The target is an Arm DNA-binding domain-containing protein: MTTLKAVVRKVRSDGFFPVYIRVVHNRKPGYIKTNKIVDAAHITKTGDITDPVVNEHCSYIIREYSDRLNRTDVSLWDIKEVIDHLTTIDEEVSFSNYARSHISRMEKNGHARTAKN

The starting antibody Fv, numbered sequentially along each chain: VH: EVQLQESGPSLVKPSQTLSLTCSVTGDSISRGAWSWIRKFPGNKLEYMGYIFYNGVIYYHPSLKSRISITRDTSKNQYYLQLNSVTTEDTATYYCASANGDVWGAGTTVTVSS VL: DIVLTQSPATLSVTPGDSVSLSCRASQSIFDDLHWYQQKSHESPRLLIKYASELESGIPSRFSGSGSGTDFTLSINSVETEDFGMYFCQQSRSLLLTFGGGTKLEIK

Here is the predicted structure of the unmutated complex.
């Protein structure tokens, strides 16, 4: 069973909290960094996000990830394989000149490092 | 290089207010989040609370009625006040960045009559 | 409050021994568990964040594992500089809490 939730992680040195999508798959957690941050005024004591704009954005991301999970039987995968699947940009291969499968750029096109630093 | 230094009395009498200062150099306290932590004689650590750049403050529930954390951004200092102290408040007090990366050297405060 | 219970309270070992320190949380904190070291007369130092991520500058003989409620700090071949207190600390809740500590001491 796979669950998805928008969470904050450890506070940054600038005082903001980075927002992640926590993926729990077969009881193992994994995290996908978003480009969103929140301040302490928009977090409950238990760490739940209360910023409605951030919550709406994260709900959209979670729906997209849920759709990707529903299209593939991931029941025997580990958390790393699930995270890689969710963060990989699928491109339809539409060029006749290439001899084979995916160009290496496809598998790890995560944007976690583009989150606000 | 960010540095934090605690200052204040080493001895406080029961029922008085403990007041400590944390002086921060190498970064501005108008950014980030800043905490007070104490270590009791039995080597137990307790987060007391922390203050964020935007004035949001979190206190440990057991201290909520007695604790105050404030700051003066023009001096780049933040402060701890702990009211109505008892001998159970004897501890080494640390200031630290809330993410745990930088700690002061600590100041030992004894509460004794 | 999320309570962290560390065991054992004291470990007496000889340099060169390998050891494991336990931290148990009163509820799942996923991997939001961090380890600090505090040597005599020093401030605490962050060793490991998120259960298993070694901080920059920390020797590779330190490692962390676990998720959920059960966590372990391992020290492979203890060196004389490693003696001191070890604390786990959780960040799942904004009300940050420490474990009770494990004292690593020379036998």
């Amino acid at each position: 069973m796979t669950t998805l939730k928008a969470v904050v992680r450890k506070v940054r040195s600038d005082g903001f909290f980075p927002v992640y999508i926590r993926v729990v798959h077969n009881r193992k957690p994994g995290y996908i960094k978003t480009n969103k941050i929140v301040d302490a005024a928009h977090i409950t004591k238990t760490g739940d996000i209360t910023d409605p704009v951030v919550n709406e954005h994260c709900s959209y991301i979670i729906r997209e990830y849920s759709d990707r999970l529903n299209r593939t039987d991931v029941s025997l995968w580990d958390i790393k394989e699930v995270i890689d699947h969710l963060t990989t940009i699928d491109e339809e291969v539409s060029f006749s000149n290439y001899a084979r499968s995916h160009i290496s750029r496809m598998e790890k096109n995560g944007h976690a490092r583009t989150a606000k630093n | 290089e960010v540095q934090l230094q605690e200052s204040g009395p080493s001895l406080v009498k029961p029922s008085q207010t403990l007041s400590l200062t944390c002086s921060v150099t190498g970064d501005s306290i108008s950014r980030g989040a800043w905490s007070w932590i104490r270590k009791f004689p039995g080597n137990k650590l307790e987060y007391m609370g922390y203050i964020f750049y935007n004035g949001v403050i979190y206190y440990h529930p057991s201290l909520k009625s007695r604790i105050s954390i404030t700051r003066d951004t023009s001096k780049n200092q933040y402060y701890l006040q702990l009211n109505s102290v008892t001998t159970e408040d004897t501890a080494t007090y640390y200031c630290a960045s809330a993410n745990g990366d930088v700690w002061g050297a600590g100041t030992t405060v004894t509460v004794s009559s | 409050d999320i309570v962290l219970t560390q065991s054992p309270a004291t470990l007496s070992v000889t340099p060169g021994d390998s050891v494991s320190l336990s931290c148990r949380a009163s509820q799942s904190i996923f991997d939001d568990l961090h380890w600090y070291q505090q040597k005599s007369h020093e401030s605490p130092r962050l060793l490991i964040k998120y259960a298993s991520e070694l901080e920059s500058g920390i020797p590779s003989r330190f490692s962390g594992s676990g998720s959920g409620t059960d966590f372990t700090l391992s020290i492979n071949s203890v060196e004389t500089e490693d003696f001191g207190m070890y604390f786990c600390q959780q960040s799942r809740s904004l009300l940050l809490t420490f474990g009770g500590g494990t004292k690593l001491e020379i036998k």

All structures and binding outcomes here are computed predictions, untested by experiment.

How does binding shift, if at all, with heavy-chain G32D + light-chain Y50W?

Prediction: It shifts sharply downward. Both new side chains touch the target, but hydrogen bonds to the backbone of target D14 and K10 disappear. New light-chain contacts with K10 apparently cannot compensate.

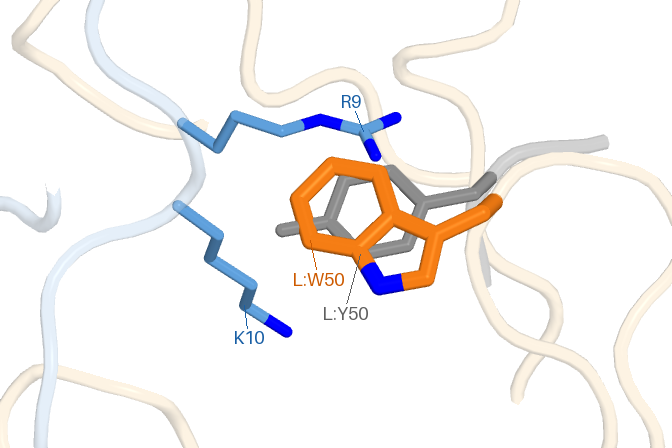
Light-chain Y50W beside target R9 and K10, with the old side chain gray, the new one orange and target residues blue. Throughout, dashed lines are the polar contacts of just the one model drawn; the description keeps to bonds found in a majority of the models.

If we swap in heavy-chain Y53S + light-chain F30S + L95M, does the binder hold on any differently?

Prediction: Yes, it loses much of its hold. No reliable pose emerges. The serines remove rings that covered target G15 and F16, and R22, V24 and P29, a plausible cost.

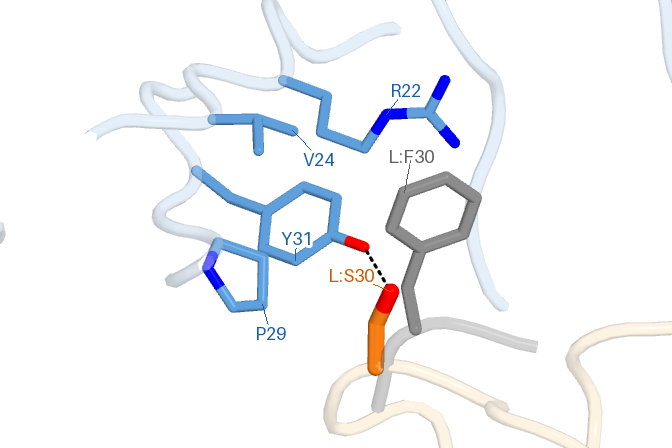
Light-chain F30S beside target R22, V24, P29 and Y31.

In what direction, if any, would light-chain F30Y move binding?

Prediction: It stays put. Tyrosine keeps the packing against target R22, V24 and P29 and adds a hydrogen bond to R22, without evident benefit. The starting design remains the current lead.

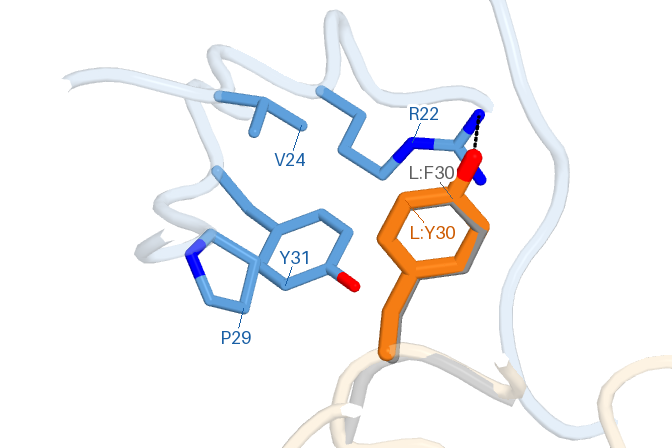
Light-chain F30Y beside target R22, V24, P29 and Y31.

Does light-chain L95Y hurt binding?

Prediction: No, binding is essentially unchanged. Tyrosine rests against target K45, which leucine only grazed, while light-chain S93 loses its hydrogen bond to that residue's backbone. The mutation is not kept.

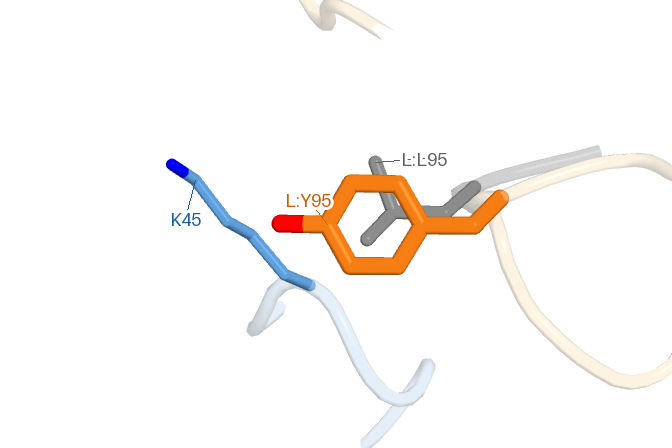
Light-chain L95Y beside target K45.

Does light-chain R92E make the association less stable?

Prediction: No, it becomes more stable. Arginine bonded to the backbone of target T46 but put a positive charge near target R22. Glutamate gives up that bond and forms a salt bridge with R22, probably turning repulsion into attraction. This candidate becomes the current lead.

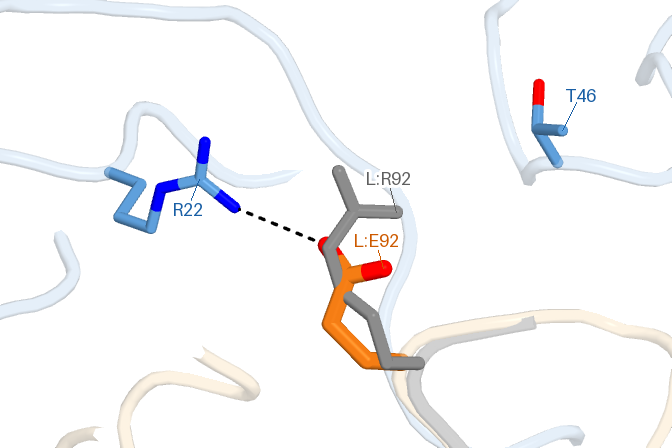
Light-chain R92E beside target R22 and T46.

How does binding shift with light-chain F30Y + D31E?

Prediction: It shifts upward. Tyrosine again hydrogen-bonds to target R22. Glutamate stays against target P29 and Y31, with a backbone hydrogen bond to the latter, but lacks aspartate's salt bridge to target R9. These contacts do not clearly explain the gain. Both mutations join the current lead.

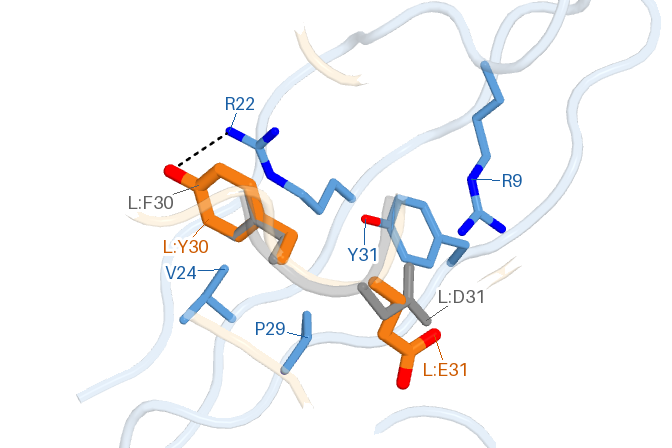
Light-chain F30Y + D31E beside target R9, R22, V24, P29 and Y31.

With light-chain Y30E, does the binder hold on any differently?

Prediction: Yes, its hold is far weaker. The binder finds no dependable placement. Although glutamate complements the charge of target R22, it probably cannot replace a ring lying across R22, V24 and P29.

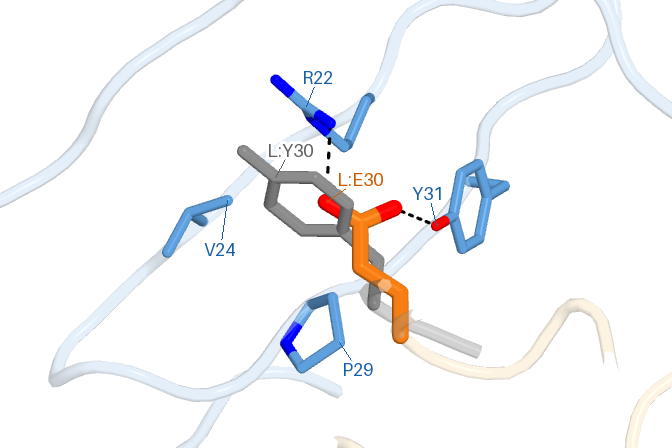
Light-chain Y30E beside target R22, V24, P29 and Y31.

Which way, if any, would heavy-chain Y53R + light-chain L95T move binding?

Prediction: Neither way. Arginine preserves tyrosine's packing against target G15 and F16 and bonds to the D14 backbone, while heavy-chain G32 loses its own bond there. Threonine gives up a marginal contact with target K45. The current lead stands.

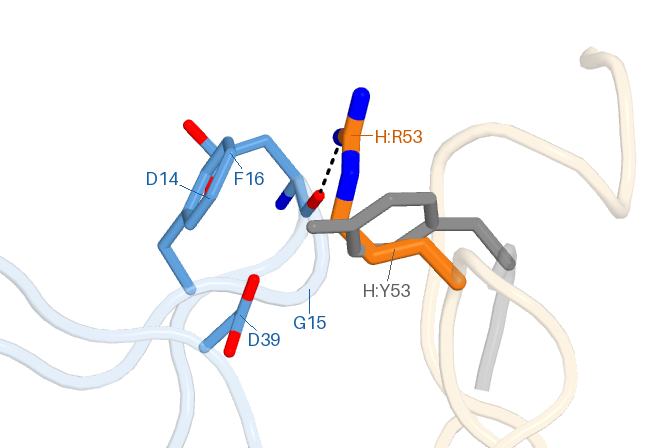
Heavy-chain Y53R beside target D14, G15, F16 and D39.

Does heavy-chain V56M + Y58S + light-chain D32S hurt binding?

Prediction: Yes, it hurts. Methionine still covers target A40 and A41, but the serines drop hydrogen bonds to the backbone of target A40 and I43 and a salt bridge to R9. Light-chain E31 picks up that bridge, apparently without making up the difference.

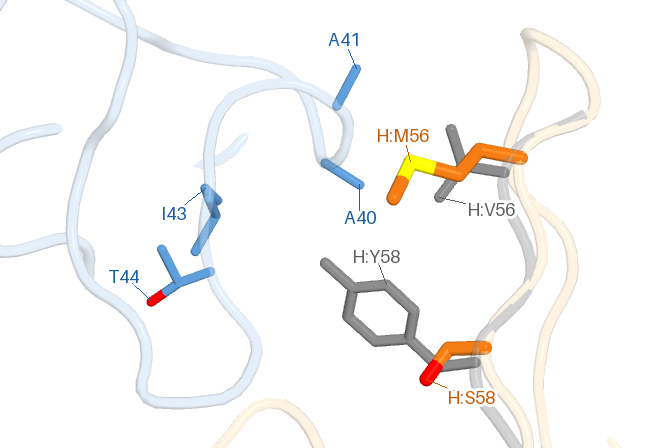
Heavy-chain V56M + Y58S beside target A40, A41, I43 and T44.

Does light-chain D32Y + S93Y destabilize the association?

Prediction: Yes, greatly. The pose is too uncertain to read. The serine only skimmed target K45, whereas the aspartate paired with target R9, so lost charge is a reasonable suspect, alongside added bulk.

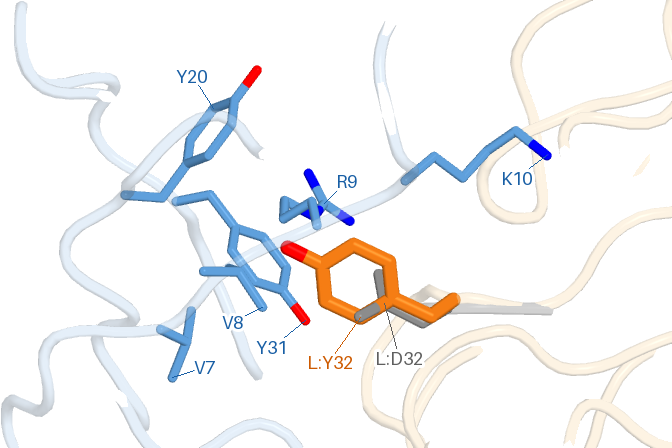
Light-chain D32Y, overlaid on the current lead's pose, near target R9, K10, Y20 and Y31.

What shift, if any, comes with light-chain E31Q + Y50W?

Prediction: A large downward one. Glutamine stays against target P29 and Y31. Tryptophan, lacking tyrosine's hydroxyl, again loses the hydrogen bond to the target K10 backbone. The bridge from light-chain E92 to target R22 also breaks, so several losses may contribute.

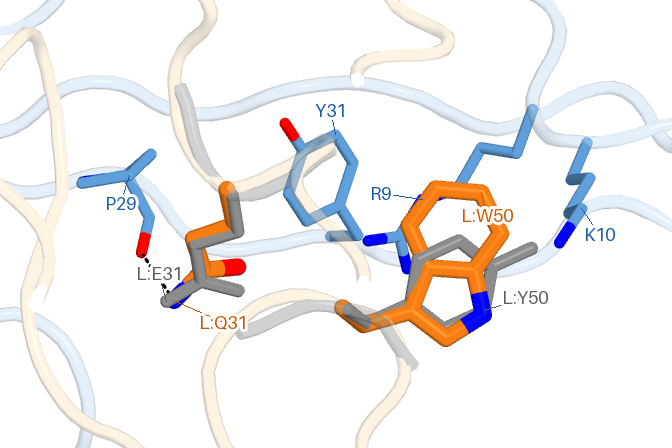
Light-chain E31Q + Y50W beside target R9, K10, P29 and Y31.

If we swap in heavy-chain F52L + N99Q + light-chain Y30F, does the binder's hold change?

Prediction: Yes, it loosens greatly. Leucine loses contact with target A40, glutamine trades target V11 for S13, and phenylalanine loses target V24 and the hydrogen bond to R22. The light-chain E92 salt bridge goes too, leaving no single mutation to blame.

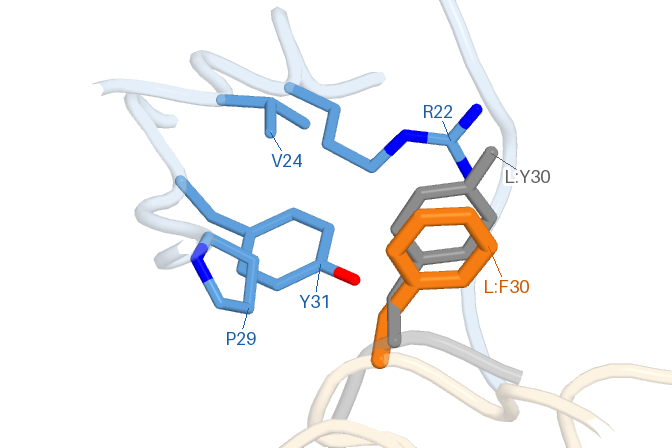
Light-chain Y30F beside target R22, V24, P29 and Y31.

In what direction would heavy-chain R31G + A33F + light-chain S91V move binding?

Prediction: Steeply downward. The original residues only brush target D14, G15 and K10, respectively. Phenylalanine or valine may crowd the interface, but without a trustworthy pose the cause stays open.

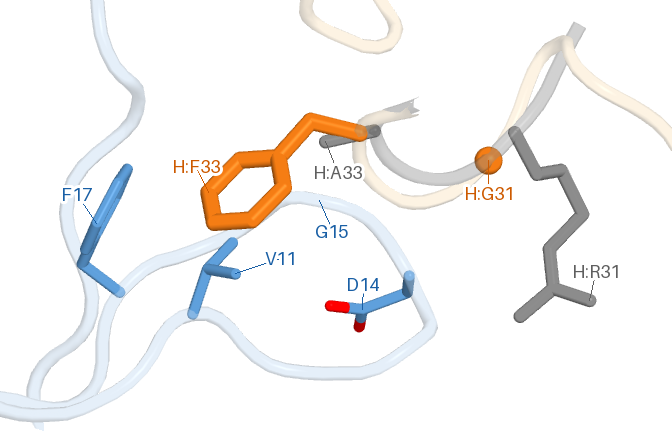
Heavy-chain R31G + A33F, overlaid on the current lead's pose, near target V11, D14, G15 and F17.

Does heavy-chain G32D + light-chain E31P + L95Y hurt binding?

Prediction: Yes, badly. No convincing complex emerges. L95Y alone was neutral earlier, so suspicion falls on the other mutations, which replace residues making backbone hydrogen bonds with target D14 and Y31.

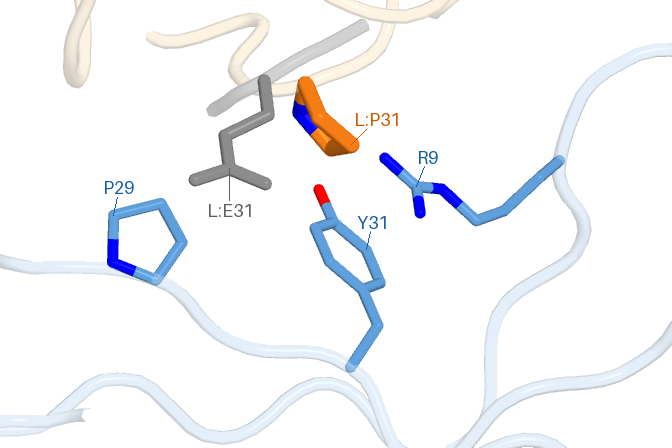
Light-chain E31P beside target R9, P29 and Y31.

Does heavy-chain G32R make the association less stable?

Prediction: Yes, stability falls. Arginine leans on target S13 but loses glycine's backbone hydrogen bond with D14, as aspartate did. Since either charge disrupts that bond, glycine's small size or flexibility probably matters.

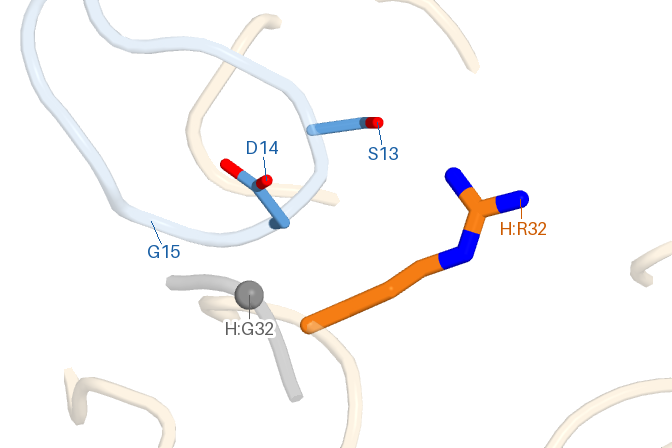
Heavy-chain G32R beside target S13, D14 and G15.

How does binding shift with light-chain E31Y + D32L?

Prediction: It shifts far downward. The binder's position is unresolved. Both acidic side chains near target R9 are gone, likely leaving that arginine without a partner.

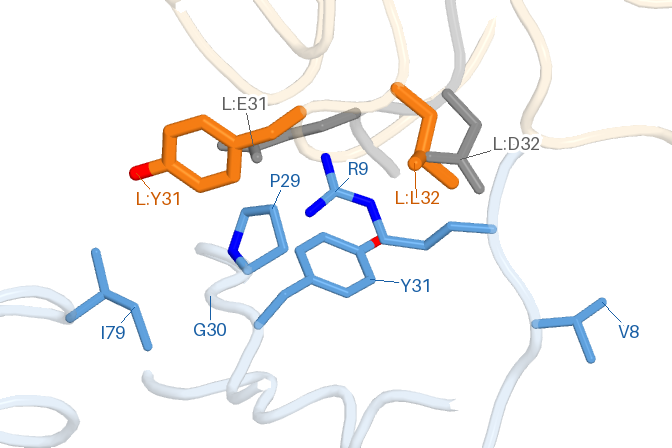
Light-chain E31Y + D32L near target R9, P29, G30 and Y31.

With heavy-chain Y53F + A98V + light-chain S93T, does the binder hold on any differently?

Prediction: Yes, it holds on better. Phenylalanine keeps target G15 and F16 and adds D39, which also gains a hydrogen bond from heavy-chain N54. Valine settles against target V11, which alanine hardly reached, and threonine meets target T46, where serine only grazed K45. Closer packing may explain the shared gain, and all three mutations enter the current lead.

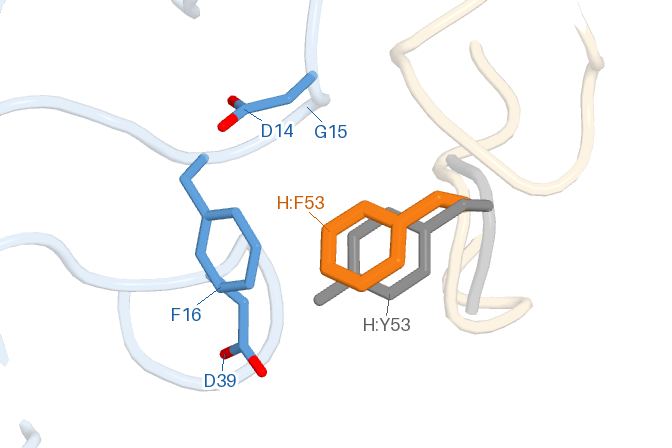
Heavy-chain Y53F beside target D14, G15, F16 and D39.

Which way would light-chain Y30I + D32V move binding?

Prediction: Sharply downward. Isoleucine reaches target R22 and P29 but misses V24, and valine cannot form the salt bridge with target R9. Hydrophobic bulk seems a poor substitute for the ring and the charge.

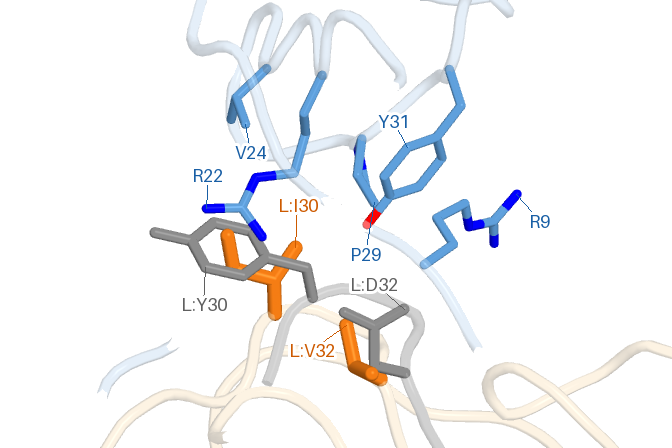
Light-chain Y30I + D32V beside target R9, R22, V24, P29 and Y31.

The best design overall carries heavy-chain Y53F + A98V and light-chain F30Y + D31E + R92E + S93T. Its interface is modelled with confidence, and it is predicted to bind far better than the start: VH: EVQLQESGPSLVKPSQTLSLTCSVTGDSISRGAWSWIRKFPGNKLEYMGYIFFNGVIYYHPSLKSRISITRDTSKNQYYLQLNSVTTEDTATYYCASVNGDVWGAGTTVTVSS VL: DIVLTQSPATLSVTPGDSVSLSCRASQSIYEDLHWYQQKSHESPRLLIKYASELESGIPSRFSGSGSGTDFTLSINSVETEDFGMYFCQQSETLLLTFGGGTKLEIK

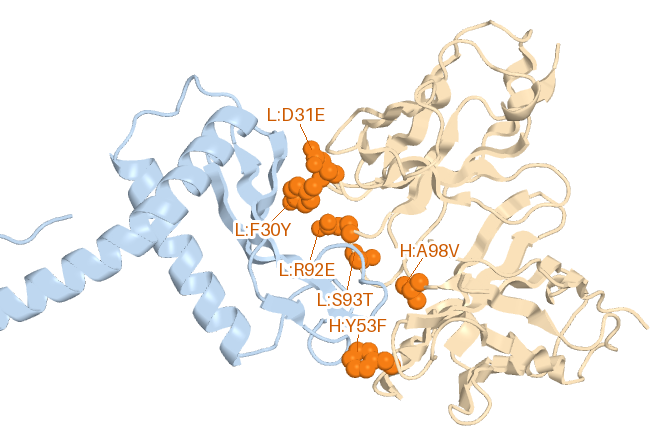
The final complex, with the target pale blue, the binder pale orange and mutated side chains as orange spheres.

The predictions favor acidic partners for the target's arginines: light-chain E92 for R22 and light-chain D32 for R9. R92E is the only mutation that helps when tested alone, and every candidate replacing D32 fares worse, though always alongside other changes.

They also favor an aromatic ring at light-chain position 30, spanning target R22, V24 and P29. Tyrosine's hydrogen bond there is absent from the final model, suggesting that packing matters more. Heavy-chain F52, F53 and V98 and light-chain L94 supply further nonpolar contact around target V11, F16 and F17, although position 53 also appears to tolerate arginine. Backbone hydrogen bonds look worth preserving too: heavy-chain G32 with target D14, light-chain Y50 with target K10, and light-chain L94 with target K45.

The same predictions argue against positive charge beside target R22, losing the ring at light-chain position 30, and charged replacements for heavy-chain G32. Tryptophan at light-chain position 50 also looks unfavorable, though that evidence comes only from combined mutations.